A leucine lies in the middle of a greasy helical face on this target, a carrier domain-containing protein from Gammaproteobacteria, with acidic patches off to the side. The binder was a nanobody. Nothing was tested at the bench, so all structures and effects on binding are a model's predictions.

Target: MCFKAGNDELDTVKNLMLMALRAAIAQALDVEMDELEPEQRLVEDLAMDADKRAELVELIADTFDGLTLDLDALETIGQIYEAVVLEEFRDLEAQAAATGELAA

Starting nanobody: QVQLVESGGGLVQAGGSLRLSCAASGYTGRFKIEGWFRQAPGKEREGVAAMITSTGTPLYADSVKGRFTISRDKGKNTVYLQMDSLKPEDTATYYCAALRFRGGIGSALQWGQGTQVTVSS

The two are predicted to dock like this:
Amino acid sequence: MCFKAGNDELDTVKNLMLMALRAAIAQALDVEMDELEPEQRLVEDLAMDADKRAELVELIADTFDGLTLDLDALETIGQIYEAVVLEEFRDLEAQAAATGELAA
Amino acid sequence: QVQLVESGGGLVQAGGSLRLSCAASGYTGRFKIEGWFRQAPGKEREGVAAMITSTGTPLYADSVKGRFTISRDKGKNTVYLQMDSLKPEDTATYYCAALRFRGGIGSALQWGQGTQVTVSS
């Protein structure tokens, strides 16, 4: 697992934020950060139970200044990544739409 | 105004050690991530090590695992990079970086000025 600066400051901030998020997930689910892949499902693949879910909610809030996610609405690691990026960069939503969402 | 100042760089022979320091001033909150990047001439800036402050988790690039150790002094608002078993490939300018979430437009990344590390054969 390599952690890299992005091509500009926004990419670098996203990379650092995602690494912080992966650290929170790894701690809550008792796995190694290197083992996390975007396709993994929280319950079926990573064995998230009620206690681990509660810890993950707390760690995300602590890491991201009170951010609260509805984990019941999210199935995979990648969905958590997308939800956090969207919430933390709402002022840049037009830029994200120009680069990522227009391709969808 | 937030300032990050690196120190501890220099010239060292391969196999040697250096300890880099990064002192932060002008910020009373907790940085969410404190870390080190490096850039060699003609190469892209790459991450070396970081500390996730909420979990206390250290992160390392694969190329430095087992040789570098990041640590933090809570009382001095200072982060350190202990670099052991240095190789010529570690030669670069090393930059301190710190991330604040929700400090404006989502997040604010602060960089230091850089300190040169040169590892000779």
């Amino acid at each position: 697992m390599c952690f890299k600066a992005g091509n500009d400051e926004l990419d670098t901030v996203k990379n650092l934020m995602l690494m912080a998020l992966r650290a929170a997930i790894a701690q809550a689910l008792d796995v190694e950060m290197d083992e996390l892949e975007p396709e993994q499902r929280l319950v079926e693949d990573l064995a998230m139970d009620a206690d681990k879910r509660a810890e993950l909610v707390e760690l995300i809030a602590d890491t991201f200044d009170g951010l609260t996610l509805d984990l019941d609405a999210l199935e995979t690691i990648g969905q958590i990544y997308e939800a956090v990026v969207l919430e933390e960069f709402r002022d840049l939503e037009a830029q994200a739409a120009a680069t990522g969402e227009l391709a969808a | 105004q937030v300032q990050l100042v690196e120190s501890g760089g220099g010239l060292v022979q391969a196999g040697g050690s250096l300890r880099l320091s990064c002192a932060a001033s002008g910020y009373t909150g907790r940085f969410k991530i404190e870390g080190w990047f490096r850039q060699a001439p003609g190469k892209e800036r790459e991450g070396v090590a970081a500390m996730i402050t909420s979990t206390g988790t250290p992160l390392y690039a694969d190329s430095v695992k087992g040789r570098f150790t990041i640590s933090r002094d809570k009382g001095k608002n200072t982060v350190y990079l202990q670099m052991d078993s240095l190789k010529p490939e570690d030669t670069a300018t090393y930059y301190c970086a710190a991330l604040r979430f929700r400090g404006g437009i989502g997040s604010a990344l602060q960089w230091g000025q850089g300190t040169q590390v040169t590892v000779s054969s």

Numbering is sequential along each chain, not an antibody scheme. Target residues are labelled as such, and all others belong to the nanobody. That leucine, target L16, began against I33 and F37. CDR2 lay along the same helix near target A20 and A23, while R30 and K32 formed salt bridges with target D62 and D65. The starting design was the first lead.

## Round 1: G106M and S107G

In CDR3, G106 had no lasting contact and S107 only brushed target V13. The edited design scored level with the current lead and was not kept. M106 reached target L102, near the chain's end, while G107 touched nothing consistently. A contact so peripheral may have been worth little.

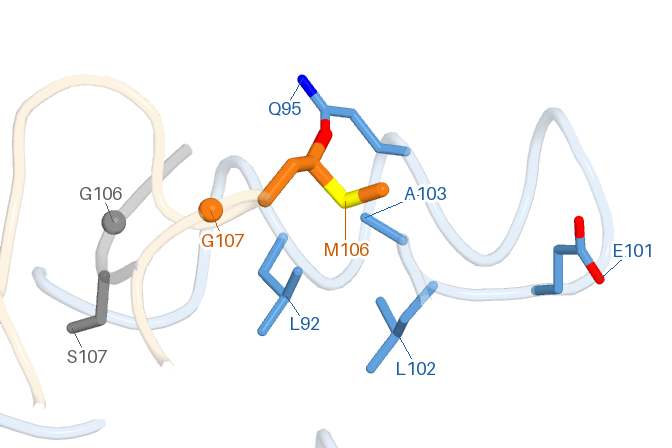
G106M and S107G near target L92, Q95 and L102, with the old binder overlaid on the new pose; old side chains are gray, new ones orange and target residues blue. Dashes in these pictures mark polar contacts in a single prediction; some don't hold up in repeat predictions, and the text doesn't count them.

## Round 2: T57V and I105T

T57 in CDR2 rested against target A23, and I105 in CDR3 had no regular partner. Together the edits scored below the current lead. The model could not place this binder reliably, so contacts offered no explanation.

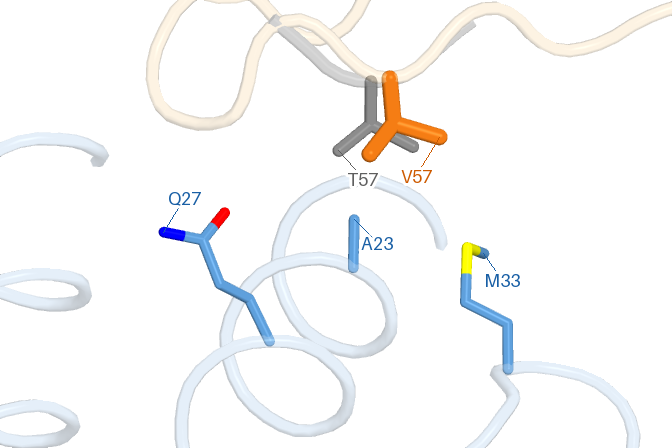
T57V with target A23, Q27 and M33.

## Round 3: I33V

I33 in CDR1 lay against target L16 and A20. Shortening it was predicted to be advantageous, and this design became the current lead. V33 kept target L16 and released A20, while L99 gained contact with target L16. Removing a methyl group probably let the neighboring side chains fit more closely around the helix.

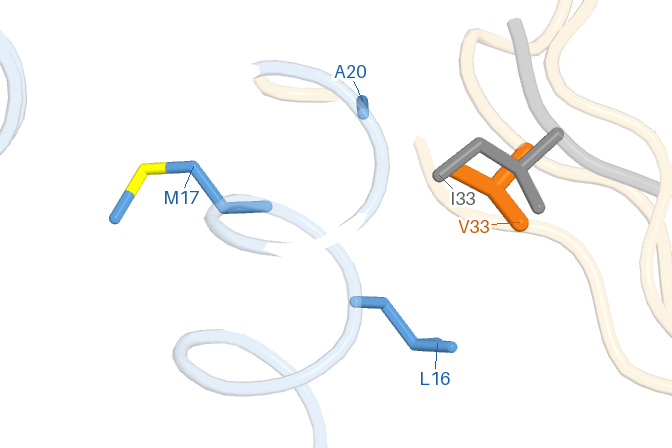
I33V with target L16, M17 and A20.

## Round 4: S54N and R102Y

S54 in CDR2 sat against target T63 and hydrogen-bonded to it, while R102 in CDR3 grazed target D65. The variant was expected to be a weaker binder. N54 bonded to target D62 and T63, and Y102 remained marginal. K32 replaced R30 in bonding to the backbone of target D62. Losing serine's snug fit, or a positive charge near an acidic patch, could have been responsible.

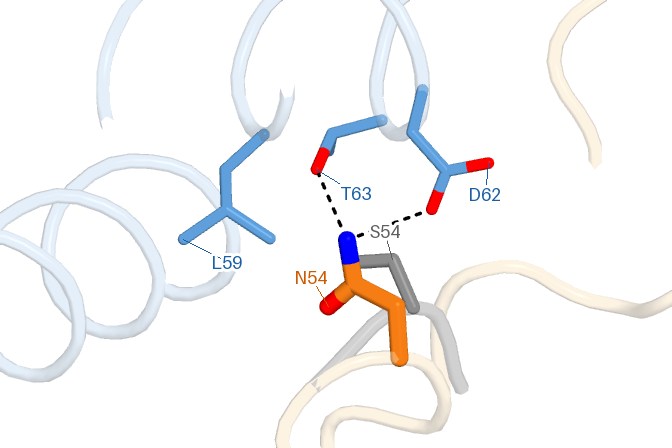
S54N with target L59, D62 and T63.

## Round 5: A50P, F101H and G104N

A50 in CDR2 touched target F3. In CDR3, F101 lay among target M17, T63, F64 and E88, and G104 skimmed target Q95. The trio was predicted to destabilize the complex. P50 added target L16, but H101 touched only target D65 and N104 found no partner. Polar histidine may have suited that largely greasy niche poorly, though proline could also have strained its strand.

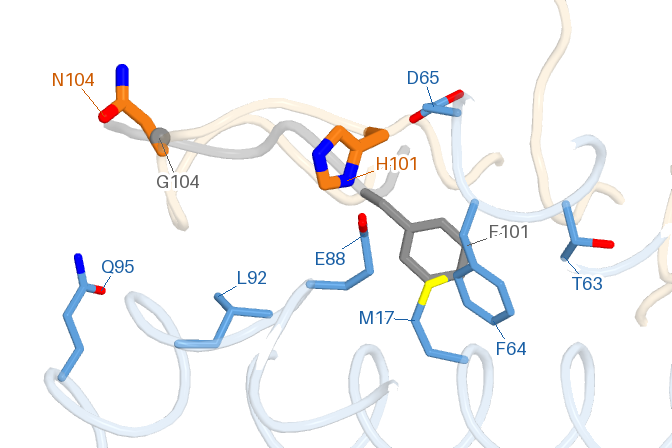
F101H and G104N with target M17, T63, F64, D65 and Q95.

## Round 6: I52V, G103R and I105L

I52 in CDR2 covered target A20 and A23. In CDR3, G103 had no stable contact and I105 just reached target E101. The design was more likely to bind, by the model, and became the current lead with all three edits.

The pose shifted. V52 added target M19, R103 hydrogen-bonded to the backbone of target D65, and L105 lightly touched target E88, F89, L92 and Q95. G104 and G106 made backbone hydrogen bonds with target L92 and E88, respectively. Anchoring CDR3 on this second helix plausibly helped, but no single edit could be credited.

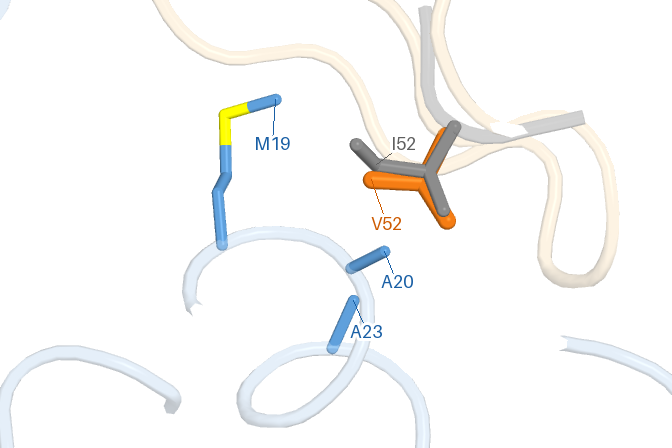
I52V with target M19, A20 and A23.

## Round 7: L99I

L99 in CDR3 spanned target V13, L16 and M17. Its isomer was predicted to be damaging. I99 held target V13 and L16 but missed M17. Isoleucine branches nearer the backbone, which probably fitted this surface less well despite being just as hydrophobic.

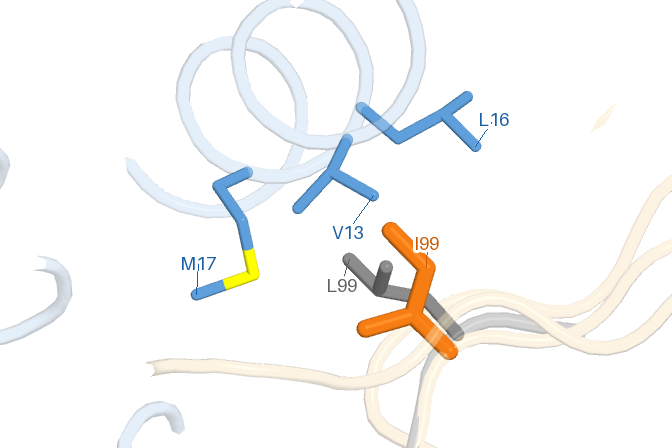
L99I with target V13, L16 and M17.

## Round 8: T55P, L99V and R103Q

T55 in CDR2 touched target A23 and Q27, L99 covered target V13, L16 and M17, and R103 bonded to the backbone of target D65. The result scored far below the current lead. P55 kept its neighbors, but V99 retained only target L16, and Q103 made a backbone hydrogen bond to target Q95 instead. S54 lost its bond to target T63. Less hydrophobic cover and the lost charge may have compounded each other.

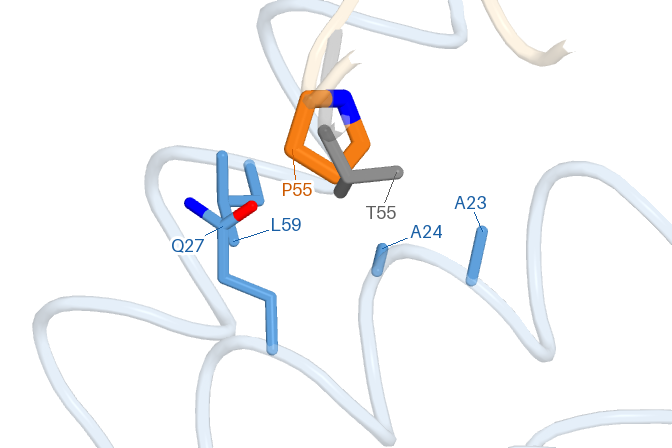
T55P with target A23, A24, Q27 and L59.

## Round 9: F101Y, R103E and L109F

F101 now lay against target D65, R103 bonded to that residue's backbone, and L109 in CDR3 touched target E9 and T12. A much weaker binder was expected from these edits. Y101 bonded to the backbone of target D62 and F109 added target V13 and L16, yet E103 disengaged, and G104 and G106 lost backbone bonds to target L92 and E88. Glutamate was plausibly repelled by the acidic surroundings, although the bulkier rings may also have displaced the loop.

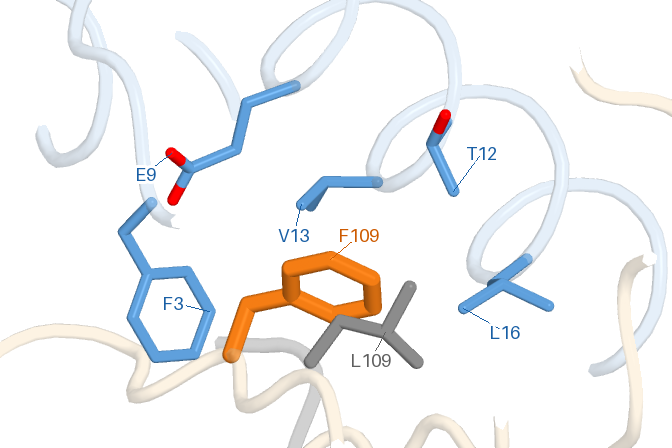
L109F with target F3, E9, T12, V13 and L16.

## Round 10: G104A

G104 formed backbone hydrogen bonds with target D91 and L92. Adding a methyl group was predicted to destabilize the complex. A104 fell out of contact, and both G106 and S107 lost their bonds to target E88. The loop probably needed glycine's compactness or backbone freedom to lie against this helix.

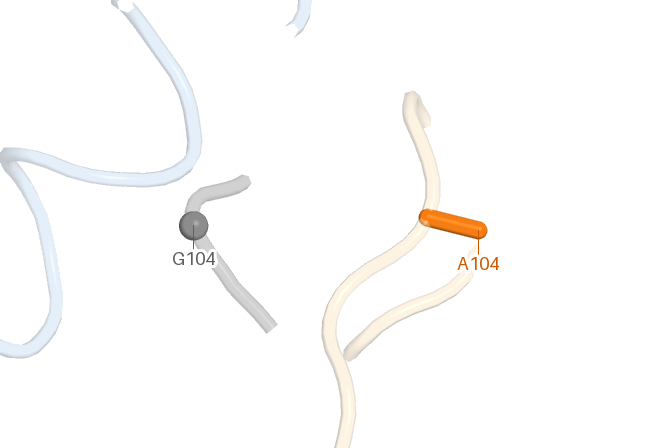
G104A, with the old binder overlaid on the new pose and no target residue near enough to draw.

## Round 11: R30G, S54T and L105I

R30 in CDR1 held target D62 through a salt bridge and a bond to its backbone. S54 bonded to target T63, and L105 brushed the helix around target L92. The variant was less likely to bind, by the model. G30 lost contact, whereas T54 preserved the hydrogen bond and I105 stayed peripheral. The missing salt bridge was a likely cost, though it was not isolated.

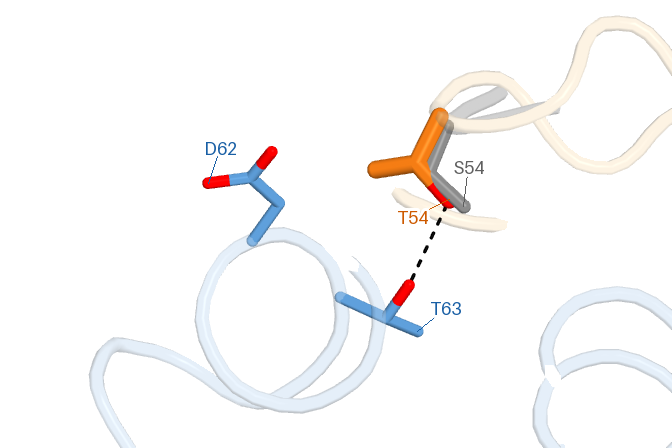
S54T with target D62 and T63.

## Round 12: V33I and S54D

V33 touched target L16, and S54 bonded to target T63. The pair was predicted to be severely damaging. I33 regained target A20, but D54 only grazed target D62 and T63, and R30 lost its hold on target D62. Placing one aspartate beside another probably caused repulsion, on top of undoing the gain from round 3.

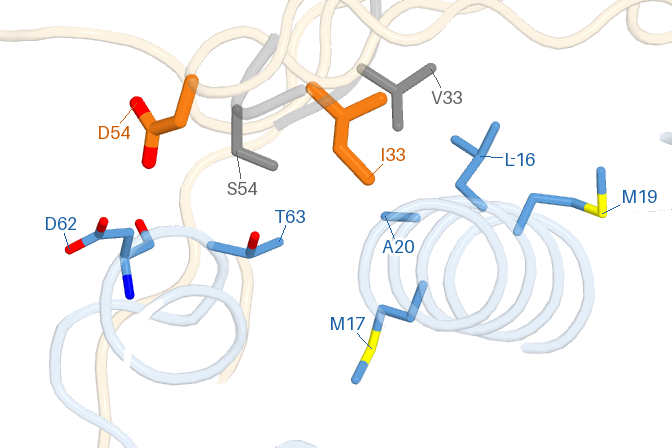
V33I and S54D with target L16, A20, D62 and T63.

## Round 13: T55N and S107A

T55 rested on target A23 and Q27, while S107 hydrogen-bonded to target E88. This design scored below the current lead. N55 bonded to target Q27 but left A23, and A107 touched target M17 and bonded to target E88 through its backbone. S54 lost its bond to target T63, suggesting that the new contacts did not make up for a loosened CDR2.

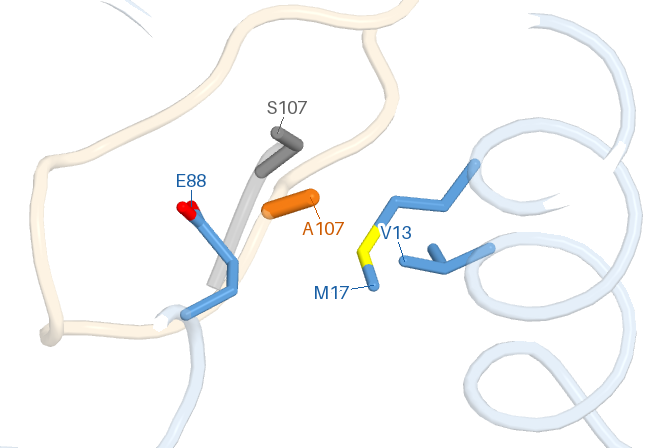
S107A with target V13, M17 and E88.

## Round 14: F101H, G106N and L109H

F101 touched target D65, G106 shared a backbone bond with target E88, and L109 lay on target E9 and T12. Binding became much less likely, by the model. No trustworthy pose emerged, so the cost of making two hydrophobic positions polar remained only a plausible explanation.

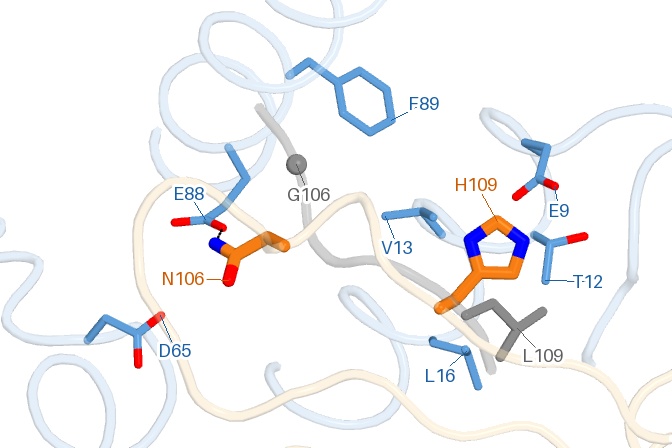
L109H and G106N with target E9, T12, V13, L16 and E88.

## Round 15: L99V, R103K and L105P

L99 covered target V13, L16 and M17, R103 bonded to the backbone of target D65, and L105 skimmed the helix around target L92. The design was expected to be a weaker binder. V99 kept only target L16, K103 scarcely reached target D65, and P105 lost contact. Hydrogen bonds from G104, G106 and S107 to the second helix also broke. Proline may have distorted the loop, and lysine may not have replaced arginine's broader bonding group.

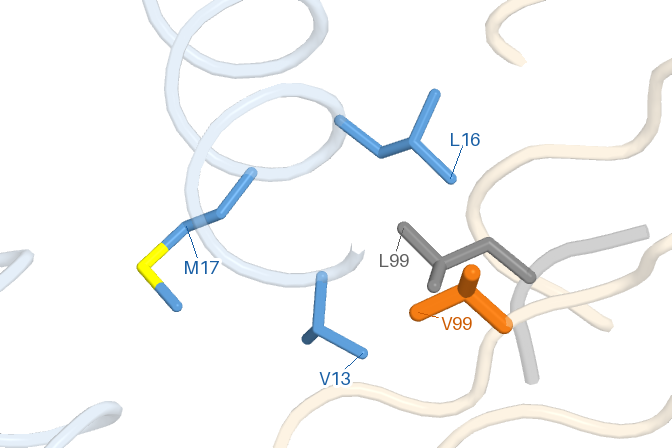
L99V with target V13, L16 and M17.

## Round 16: L99V

Here the leucine spanning target V13, L16 and M17 was shortened on its own. The edit was predicted to be damaging. V99 again reached only target L16, while F37 lost target T12 and G104 lost its bond to target L92. Together with round 7, this suggested that leucine's reach and shape mattered.

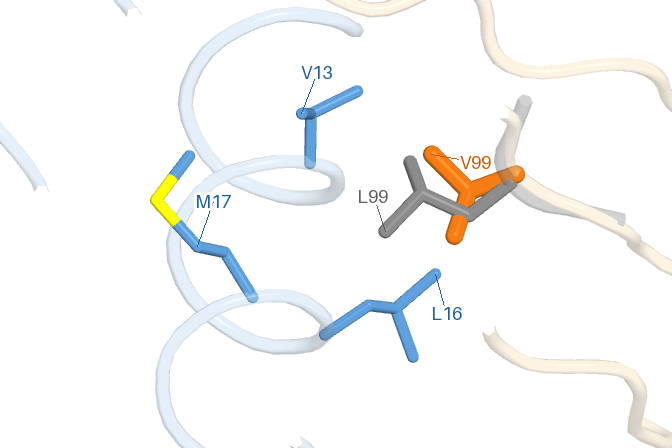
L99V alone, with target V13, L16 and M17.

## Round 17: G29S and L105I

G29 in CDR1 had no persistent contact, and L105 lightly touched target E88, F89, L92 and Q95. The edits were predicted to destabilize the complex. S29 stayed unengaged, I105 made a backbone bond with target E88, and R103 gained a salt bridge to target E87. However, R30 released target D62, perhaps because serine restricted the neighboring backbone.

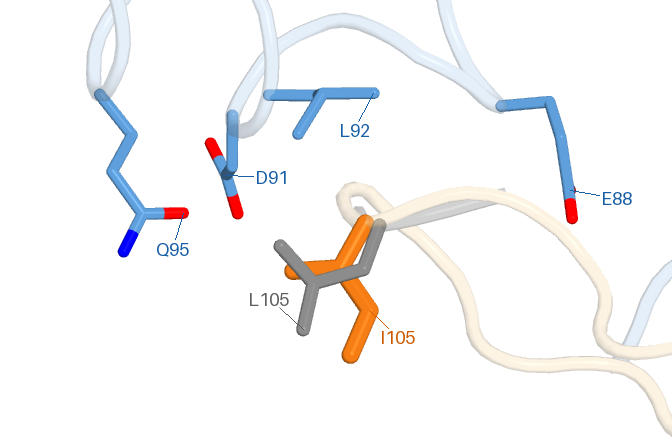
L105I with target E88, D91, L92 and Q95.

## Round 18: A50I and S107P

A50 touched target F3 and M19, and S107 hydrogen-bonded to target E88. The pair was expected to give a stronger binder, and this design became the current lead. I50 covered target L16 and M19, while P107 nestled against target V13 and L92. R103 gained a salt bridge to target E88 and F101 reached target M17, although V33 left target L16 and L99 left target M17. Better hydrophobic filling and a stiffer loop may both have contributed.

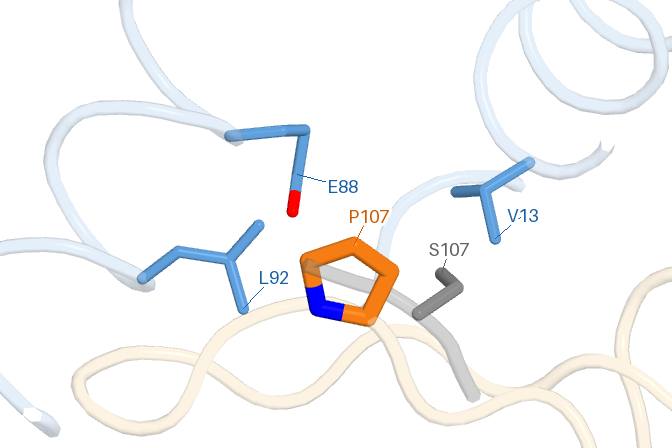
S107P with target V13, E88 and L92.

## Round 19: A108L

A108 in CDR3 had no regular target contact. Leucine was predicted to be tolerated, with no clear gain, and was not kept. L108 found no partner either, so its extra bulk probably went unused.

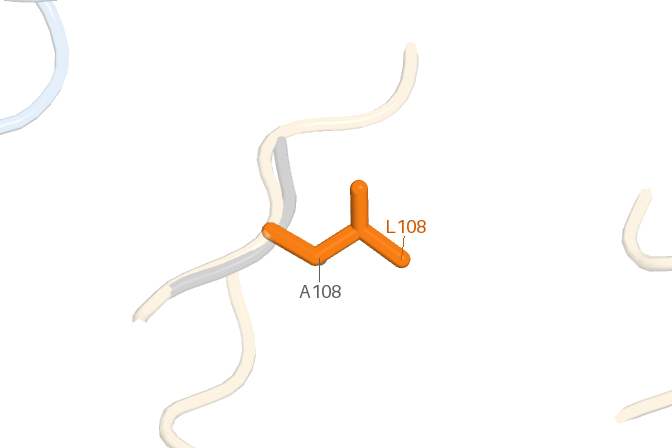
A108L, with no target residue near enough to draw.

## The final design

The best design came from round 18 and carried I33V, A50I, I52V, G103R, I105L and S107P. It scored far above the start, with a confidently predicted interface.

Final nanobody: QVQLVESGGGLVQAGGSLRLSCAASGYTGRFKVEGWFRQAPGKEREGVAIMVTSTGTPLYADSVKGRFTISRDKGKNTVYLQMDSLKPEDTATYYCAALRFRRGLGPALQWGQGTQVTVSS

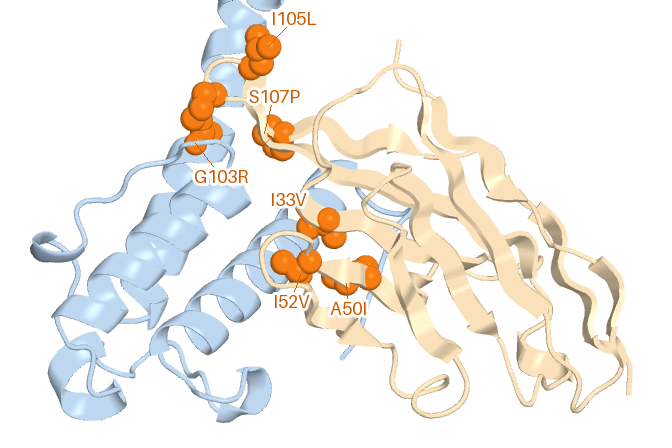
The final complex, with the target pale blue, the binder pale orange and side chains that differ from the start as orange spheres.

## What this target wants

The predictions favor well-fitted hydrophobic side chains along the helix from target T12 to A23, supplied by F37, I50, V52, L99, P107 and L109, with F101 against target M17 and F64. The clearest single-edit evidence supports valine over isoleucine at 33, leucine over isoleucine or valine at 99, and glycine over alanine at 104.

Around this core, the predictions favor positive charge, with R30 and K32 facing target D62, and R103 facing target E88 and D91. A small hydroxyl at 54 suits target T63, and T55 covers target A23 and Q27.

Combined edits give less certain grounds for avoiding acids at 54 or 103, histidine at 101 or 109, and removal of R30. Added contacts often came with lower predicted binding when R30, S54 or the CDR3 backbone lost its hold, so those anchors appear worth preserving.